# Nanobody variants against a ParB domain protein nuclease

The target is a ParB domain protein nuclease from Thermofilum pendens.

Target sequence: MTVGFRGETVFPECCRHLFRSPELSGVINLERDFLCCAEDYPVALVPIGLLRPHEEVDPSRLRSLEEEILGAGYLERPVLVECETLIILDGHHRVAVLRKLGKTVVPALLVSYEDPCVSVDSWRSDWVVTKDLVIRAGFTGKLLPHKTSRHRLCFEVPEVRYPLSMLR

Starting nanobody binder, numbered sequentially along the chain: QVKLQQSGGGLVQPGGSLRLSCAASESTSFLSPMGWYRQAPGNQRELVATIFISGLKLYADSVKGRFTISRDNAKNTVYLQMNNLEPGDTAVYYCNLKRYLEDGDTIDYWGQGTQVTVSS

Here is the predicted structure of the unmutated complex.
Amino acid sequence: MTVGFRGETVFPECCRHLFRSPELSGVINLERDFLCCAEDYPVALVPIGLLRPHEEVDPSRLRSLEEEILGAGYLERPVLVECETLIILDGHHRVAVLRKLGKTVVPALLVSYEDPCVSVDSWRSDWVVTKDLVIRAGFTGKLLPHKTSRHRLCFEVPEVRYPLSMLR
Amino acid sequence: QVKLQQSGGGLVQPGGSLRLSCAASESTSFLSPMGWYRQAPGNQRELVATIFISGLKLYADSVKGRFTISRDNAKNTVYLQMNNLEPGDTAVYYCNLKRYLEDGDTIDYWGQGTQVTVSS
């Protein structure tokens, strides 16, 4: 039996542990934090403190992105997060900006590395980037240089406005 | 609070095999990946393998293809199958459970350690 929340939306079982865990129930809440889906994958507010980066950020890009976000008043896309490890797959600069602005959550599209729909390669011609390398970097905290991993999905992620005012 | 009880280990010839196991005293959650580290005399403790609740696995490069980590969620137990052992695998092996806290900190729980010796 498929179980939905906030009406009719159902998302992959691999992400349900984030919303049903007794250890996280006060931190991540289905009624409060679920926003929508992209295909069958949930977009939800995820506590920034739980996320693990796997790449360094570029300080100049961080400054320019902060100006863009403050000027716009919203984010255009969710960050991409692996749902078991909570490693940031894409969106390190957006998370860093939100953290600097005092936000405690970020809109995140939650996906599973066990799903072949999620793939990774390299922005850099001299690097071989695999899922194992990304997991190792995020798990150990020994970060890759900025703009190293490039993640791809088998579907398009719609651009949706996430006003800063909705982020606690 | 969480106690990790290890078993297995011992002396083996190069090319041999050993199987380590580690039972946790409490059920683990997705916040609590389990794994194995090892420490040879004079060296820092290093990661060997980690397994997540989902079955995702991470191996040190030096053991890929030779070691296999697995888990039995019903028994709260992880296993490390070590094949084609080499003298460089000689170390004390420690079971680890890493618990992620809500504030981003972590707590590491360690087993008592078991000696693996690969004699030439």
């Amino acid at each position: 039996m498929t179980v939905g929340f906030r009406g009719e939306t159902v998302f992959p079982e691999c992400c349900r542990h984030l919303f049903r865990s007794p250890e996280l129930s006060g931190v991540i809440n289905l009624e409060r934090d679920f926003l929508c889906c992209a295909e069958d994958y949930p977009v939800a507010l995820v506590p920034i403190g739980l996320l693990r980066p796997h790449e360094e950020v570029d300080p100049s890009r961080l400054r320019s992105l902060e100006e863009e976000i403050l000027g716009a008043g919203y984010l255009e896309r969710p960050v991409l997060v692996e749902c078991e490890t909570l490693i940031i797959l894409d969106g390190h600069h957006r998370v860093a900006v939100l953290r600097k602005l005092g936000k405690t959550v970020v809109p995140a599209l939650l996906v599973s590395y066990e799903d072949p729909c999620v793939s990774v390669d390299s922005w850099r011609s001299d690097w071989v980037v695999t899922k194992d390398l990304v997991i190792r970097a995020g798990f150990t905290g020994k970060l890759l240089p900025h703009k190293t991993s490039r993640h791809r999905l088998c579907f398009e992620v719609p651009e949706v406005r996430y006003p800063l005012s909705m982020l606690r | 609070q969480v106690k990790l009880q290890q078993s297995g280990g011992g002396l083996v010839q190069p090319g041999g095999s050993l199987r380590l196991s580690c039972a946790a005293s409490e059920s683990t959650s997705f916040l609590s990946p389990m794994g194995w580290y090892r420490q040879a005399p004079g060296n820092q403790r290093e990661l060997v393998a980690t397994i997540f609740i989902s079955g995702l696995k991470l191996y040190a490069d030096s053991v890929k293809g030779r070691f296999t980590i697995s888990r039995d969620n019903a028994k709260n137990t992880v296993y490390l199958q070590m094949n084609n052992l080499e003298p460089g695998d000689t170390a004390v092996y420690y079971c680890n459970l890493k618990r992620y806290l809500e504030d981003g900190d972590t707590i590491d729980y360690w087993g008592q350690g078991t000696q693996v010796t690969v004699s030439s």

All structures and binding effects are computed predictions, which experiments might not bear out.

## 1. L31M + Y100I

L31M + Y100I is predicted to impair binding. The binder's Leu31 (CDR1) only grazes target Leu24, while its Tyr100 (CDR3) lies against target Arg52 and Phe139. The variant cannot be placed reliably, perhaps because isoleucine lacks the ring and polar tip that suit an arginine neighbour.

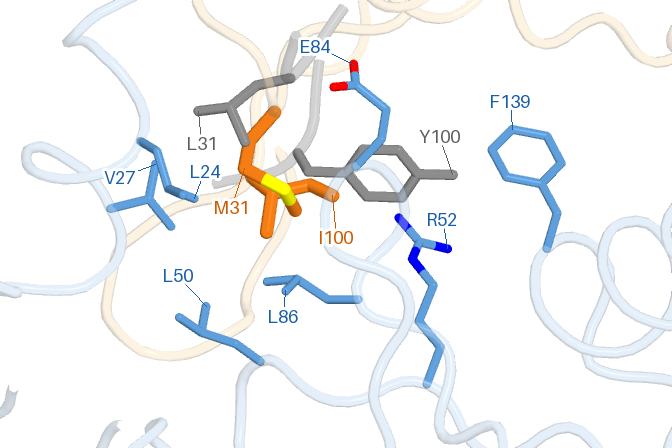
L31M + Y100I near target Leu24, Arg52 and Phe139, with old side chains gray, new ones orange and target residues blue. Here and below, any dashes link polar atoms that lie close in one sampled model; the text goes by what most predictions agree on, which may be fewer bonds.

## 2. L58V + E102W

With L58V + E102W, the modelled interaction gets much weaker. The binder's Leu58 (CDR2) rests on target Ile135, Arg136 and Phe139, and its Glu102 (CDR3) brushes target Leu50. No dependable pose emerges. Valine may be too short, or tryptophan too bulky.

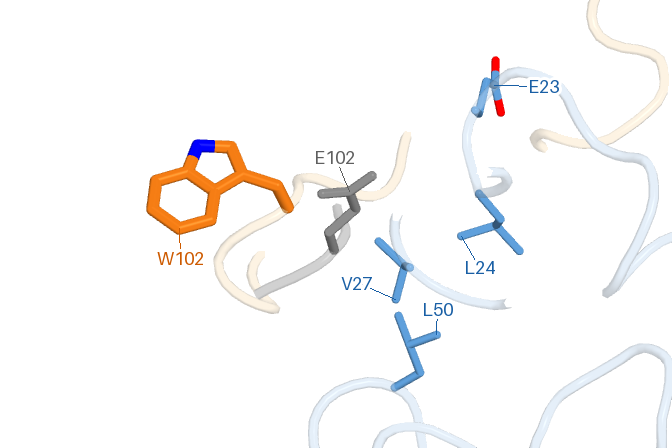
E102W overlaid on the earlier pose, near target Leu24, Val27 and Leu50.

## 3. F30R + L101V

F30R + L101V is predicted to impair binding severely. The binder's Phe30 (CDR1) contacts target His17, Leu18, Leu24 and Glu84, whereas its Leu101 (CDR3) hardly reaches target Leu50. The variant's placement is uncertain, but a charge beside two leucines is a plausible cost.

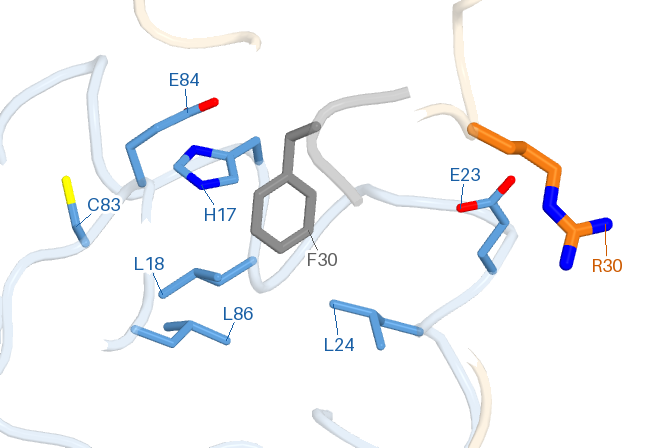
F30R overlaid on the earlier pose, near target His17, Leu18, Leu24 and Glu84.

## 4. S54R + Y100R

S54R + Y100R makes the modelled interaction much stronger and becomes the running best. In CDR2, binder Arg54 keeps serine's contact with target Glu84, and the backbones of residues 54 to 56 gain hydrogen bonds to that glutamate. Binder Arg100 gives up target Phe139 but hydrogen-bonds to the target's Leu51 backbone, still lying against target Arg52 despite their like charges. Binder Leu31 also gains target Leu50. The new hydrogen bonds may explain the gain, though neither change is isolated.

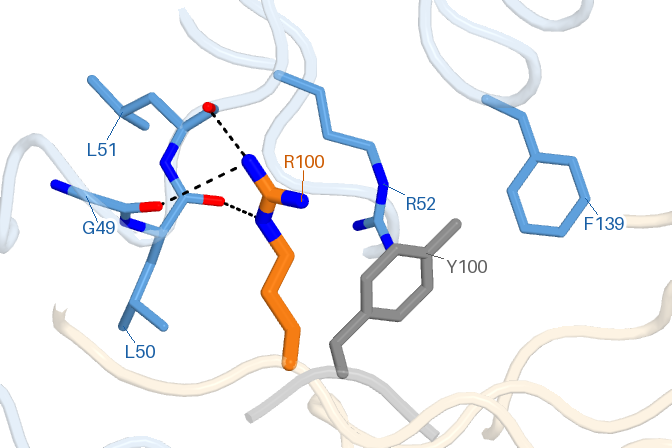
Y100R with target Leu51, Arg52 and Phe139.

## 5. P33L + F52N

The modelled interaction weakens sharply with P33L + F52N. The binder's Pro33 (CDR1) and Phe52 (CDR2) both touch target Phe139, and Phe52 also covers target Glu84 and Thr85. The variant finds no reliable pose, possibly because asparagine cannot replace the ring's broad surface or because losing proline reshapes CDR1.

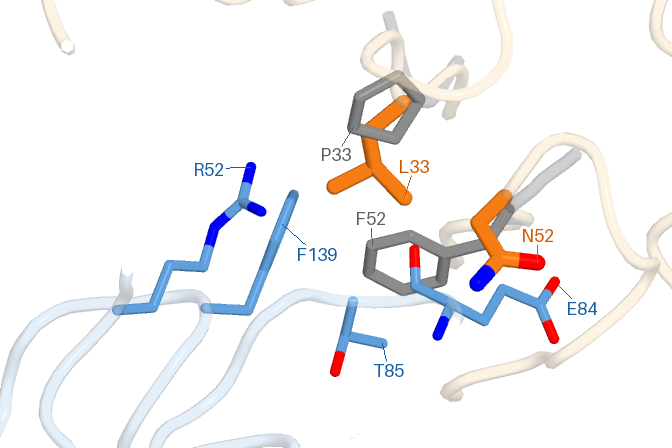
P33L + F52N overlaid on the earlier pose, near target Glu84, Thr85 and Phe139.

## 6. G55P + G104S

G55P + G104S is predicted to impair binding greatly. In CDR3, binder Ser104 keeps glycine's backbone hydrogen bond with target Gly49, though binder Glu102 loses target Leu50. Binder Pro55 drops glycine's bond to target Glu84. Proline has no backbone NH to donate, which makes it the likelier cause.

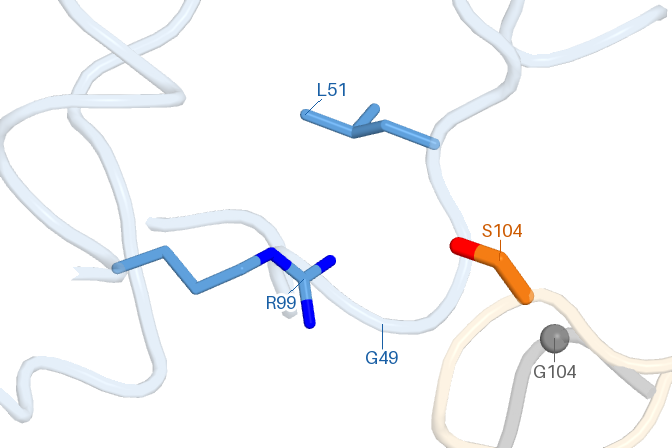
G104S beside target Gly49 and Leu51.

## 7. S29V + L56F

For S29V + L56F, the modelled interaction is far weaker. The binder's Ser29 (CDR1) has no steady target contact, while its Leu56 both touches and hydrogen-bonds to target Glu84. A rigid ring might fit this turn poorly, but the variant's pose is too uncertain to tell.

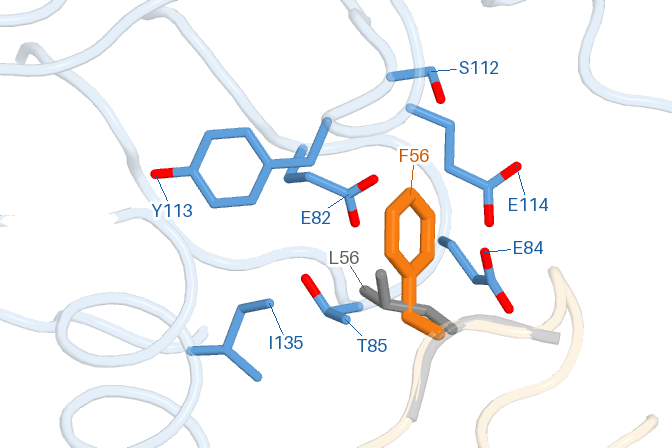
L56F overlaid on the earlier pose, near target Glu84, Glu114 and Ile135.

## 8. F30I + L31Y + Y59L + G104Y

F30I + L31Y + Y59L + G104Y weakens the modelled interaction greatly. The pose shifts: binder residue 30 leaves target Glu84, and residue 31 trades target Leu50 for Ser21 and Pro22. Binder Leu59 (CDR2) retains the backbone hydrogen bond to target Arg136.

Binder Tyr104 lies on target Pro47, Gly49 and Leu50 but lacks glycine's backbone bond, and binder Arg100 and Glu102 lose their hold on target residues 50 to 52. The new contacts apparently fail to repay these losses.

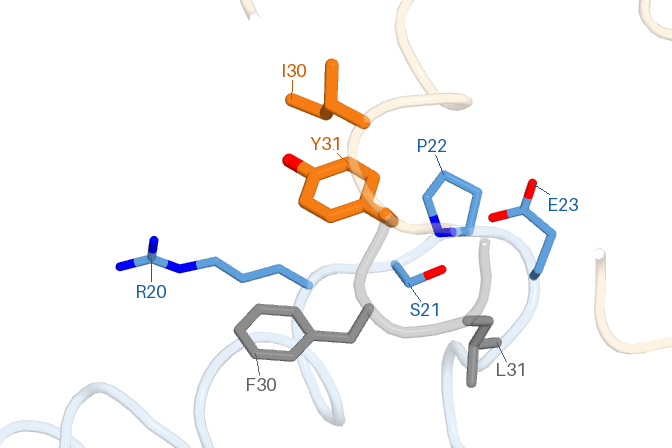
F30I + L31Y near target Ser21 and Pro22, with the old binder overlaid on the new pose.

## 9. S29A + L58K

A large predicted impairment of binding follows S29A + L58K, which yields no trustworthy pose. Binder Ser29 has no steady contact to lose. Lysine at binder position 58, however, would bring a positive charge beside target Arg136 and onto the nonpolar Ile135 and Phe139, a likely mismatch.

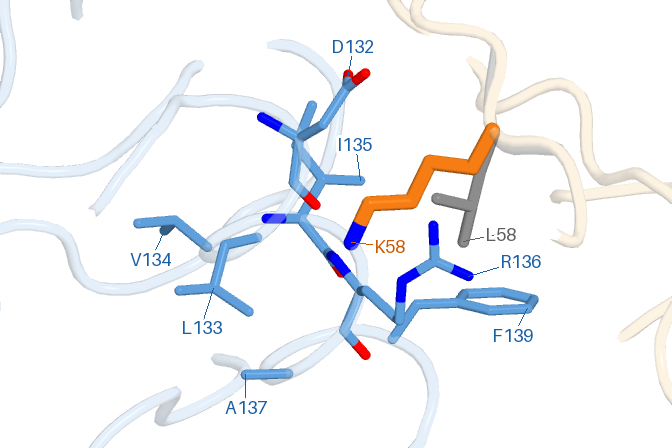
L58K overlaid on the earlier pose, near target Ile135, Arg136 and Phe139.

## 10. F52W + R100N

F52W + R100N is predicted to improve binding and becomes the running best. Binder Trp52 keeps phenylalanine's contacts with target Glu84, Thr85 and Phe139 and adds Ile135, although binder Pro33 loses Phe139. Binder Asn100 exchanges the bond to the target's Leu51 backbone for one to target Arg52, removing the like-charge pairing. Either the larger ring or the neutral amide could be responsible.

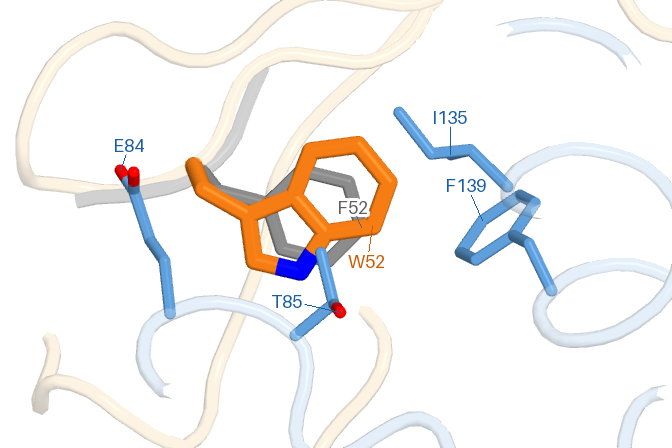
F52W against target Glu84, Thr85, Ile135 and Phe139.

## 11. R54E + L56S

R54E + L56S leaves the modelled interaction much weaker, with no settled pose. In the running best, binder Arg54 engages target Glu84 and binder Leu56 touches target Ile135. Glutamate may be repelled by Glu84, and serine would offer Ile135 little nonpolar surface.

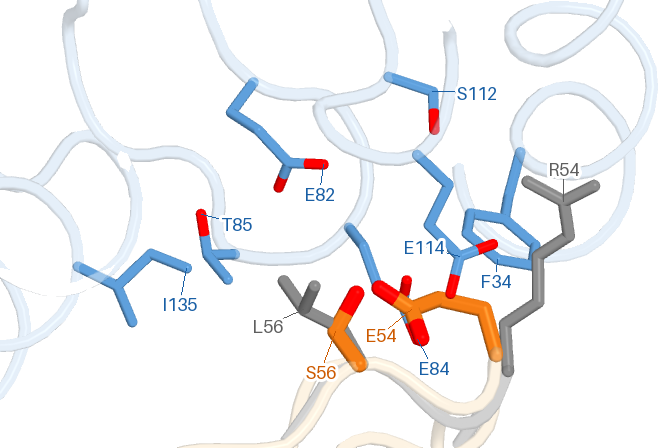
R54E + L56S overlaid on the earlier pose, near target Glu84, Glu114 and Ile135.

## 12. L58V + Y59N

L58V + Y59N is predicted to impair binding. Binder Val58 still touches target Ile135 and Arg136 but no longer reaches Phe139, while binder Asn59 preserves the backbone bond to Arg136. The framework's Lys64 loses its salt bridge with target Asp132. These losses seem to outweigh new contacts from binder Ser29 and Leu31 to target Glu23 and Leu86, respectively.

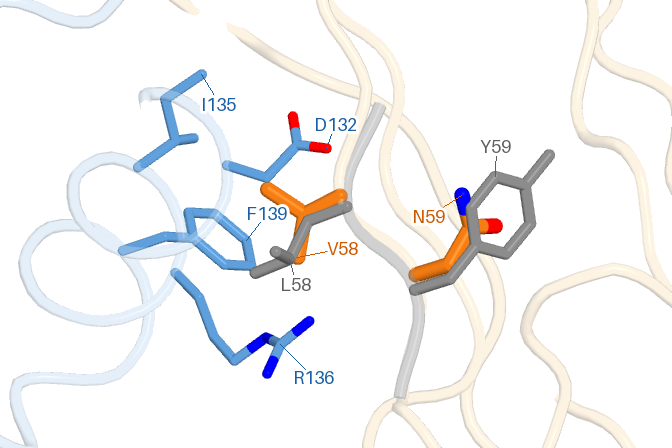
L58V + Y59N with target Asp132, Ile135, Arg136 and Phe139.

## 13. R54Y + G55A

With R54Y + G55A, the modelled interaction is essentially unchanged, so the running best stands. Both binder positions keep their backbone bonds to target Glu84, and binder Ile53 gains one. Binder Tyr54 also reaches target Glu13 and Cys14, while binder Ala55 and Leu56 meet target Glu114. The contacts do not explain why these additions bring no gain.

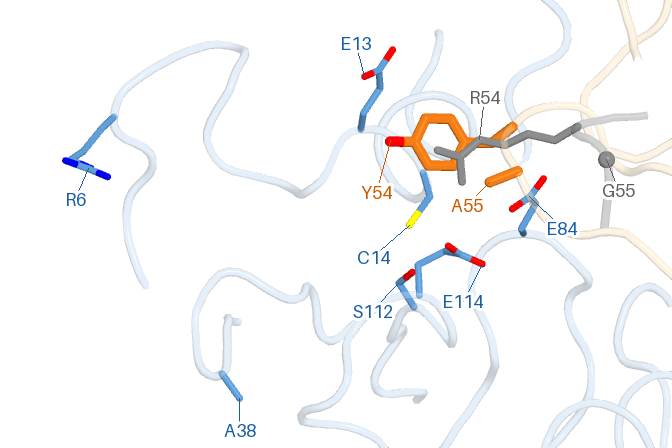
R54Y + G55A with target Glu13, Cys14, Glu84 and Glu114.

## 14. W52S + N100D

W52S + N100D is predicted to impair binding heavily, and the variant cannot be positioned with confidence. Aspartate could in principle pair with target Arg52, the partner of binder Asn100. The likelier problem is replacing binder Trp52 with serine, which is too small to span target Glu84, Thr85, Ile135 and Phe139.

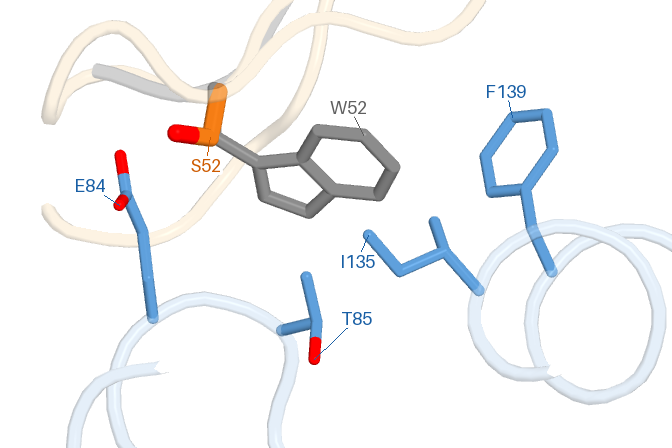
W52S overlaid on the earlier pose, near target Glu84, Thr85, Ile135 and Phe139.

## 15. F30Y + G55T + N100R + T106E

The modelled interaction gets stronger with F30Y + G55T + N100R + T106E, making this variant the running best. Binder residue 30 moves from target Leu30, Phe34, Glu84 and Leu86 to Glu23 and Leu24. Binder Thr55 keeps the backbone bond to target Glu84 and adds a hydrogen bond to Glu114. Binder Ile53 bonds to Glu84 too, and binder Leu56 gains target Glu82 and Tyr113.

Binder Arg100 trades asparagine's bond to target Arg52 for bonds to the target backbone at Gly49, Leu50 and Leu51. In CDR3, Glu106 forms a salt bridge with target Arg52, which threonine only grazed, perhaps offsetting the repulsion between the arginines. No single change can be credited.

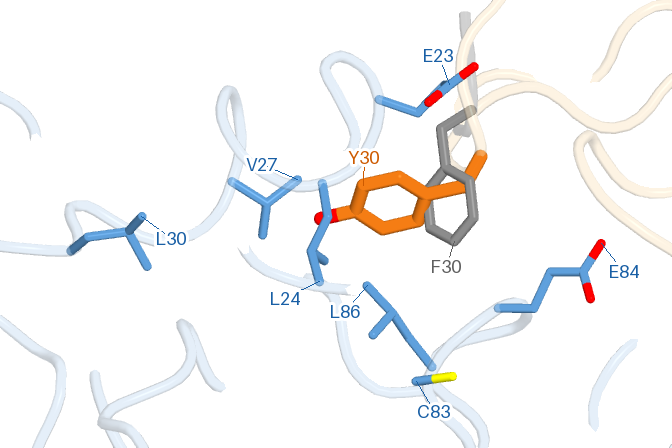
F30Y near target Glu23, Leu24, Leu30 and Leu86.

## The final design

Variant 15 is the best overall, with a confidently modelled interface and much stronger predicted binding than the start. It carries F30Y + F52W + S54R + G55T + Y100R + T106E.

Final sequence: QVKLQQSGGGLVQPGGSLRLSCAASESTSYLSPMGWYRQAPGNQRELVATIWIRTLKLYADSVKGRFTISRDNAKNTVYLQMNNLEPGDTAVYYCNLKRRLEDGDEIDYWGQGTQVTVSS

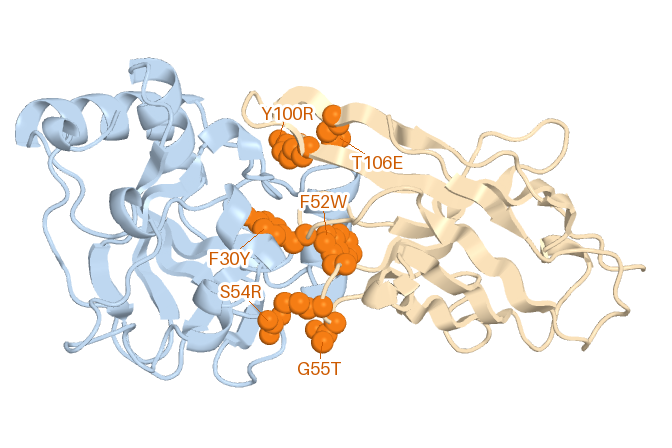
The final complex, with the target pale blue, the binder pale orange and side chains that differ from the start as orange spheres.

## What the predictions favor

Because changes always come in groups, each preference is an inference. Against target Ile135 and Phe139, the predictions favor a large aromatic at binder position 52 and leucine at 56 and 58. Target Glu84 takes backbone hydrogen bonds from binder residues 53 to 56, with arginine or tyrosine accommodated at 54 and threonine at 55 reaching target Glu114.

Along target Gly49 to Arg52, they favor a hydrogen-bond donor at binder position 100, arginine or asparagine, with the best design pairing arginine with glutamate at 106 and keeping Gly104. In CDR1, they favor an aromatic at 30 and leucine at 31.

Changes to avoid on the binder are small polar residues at 52, glutamate at 54, proline at 55, serine or phenylalanine at 56, and valine or lysine at 58, all of which appear only in variants predicted to bind more weakly.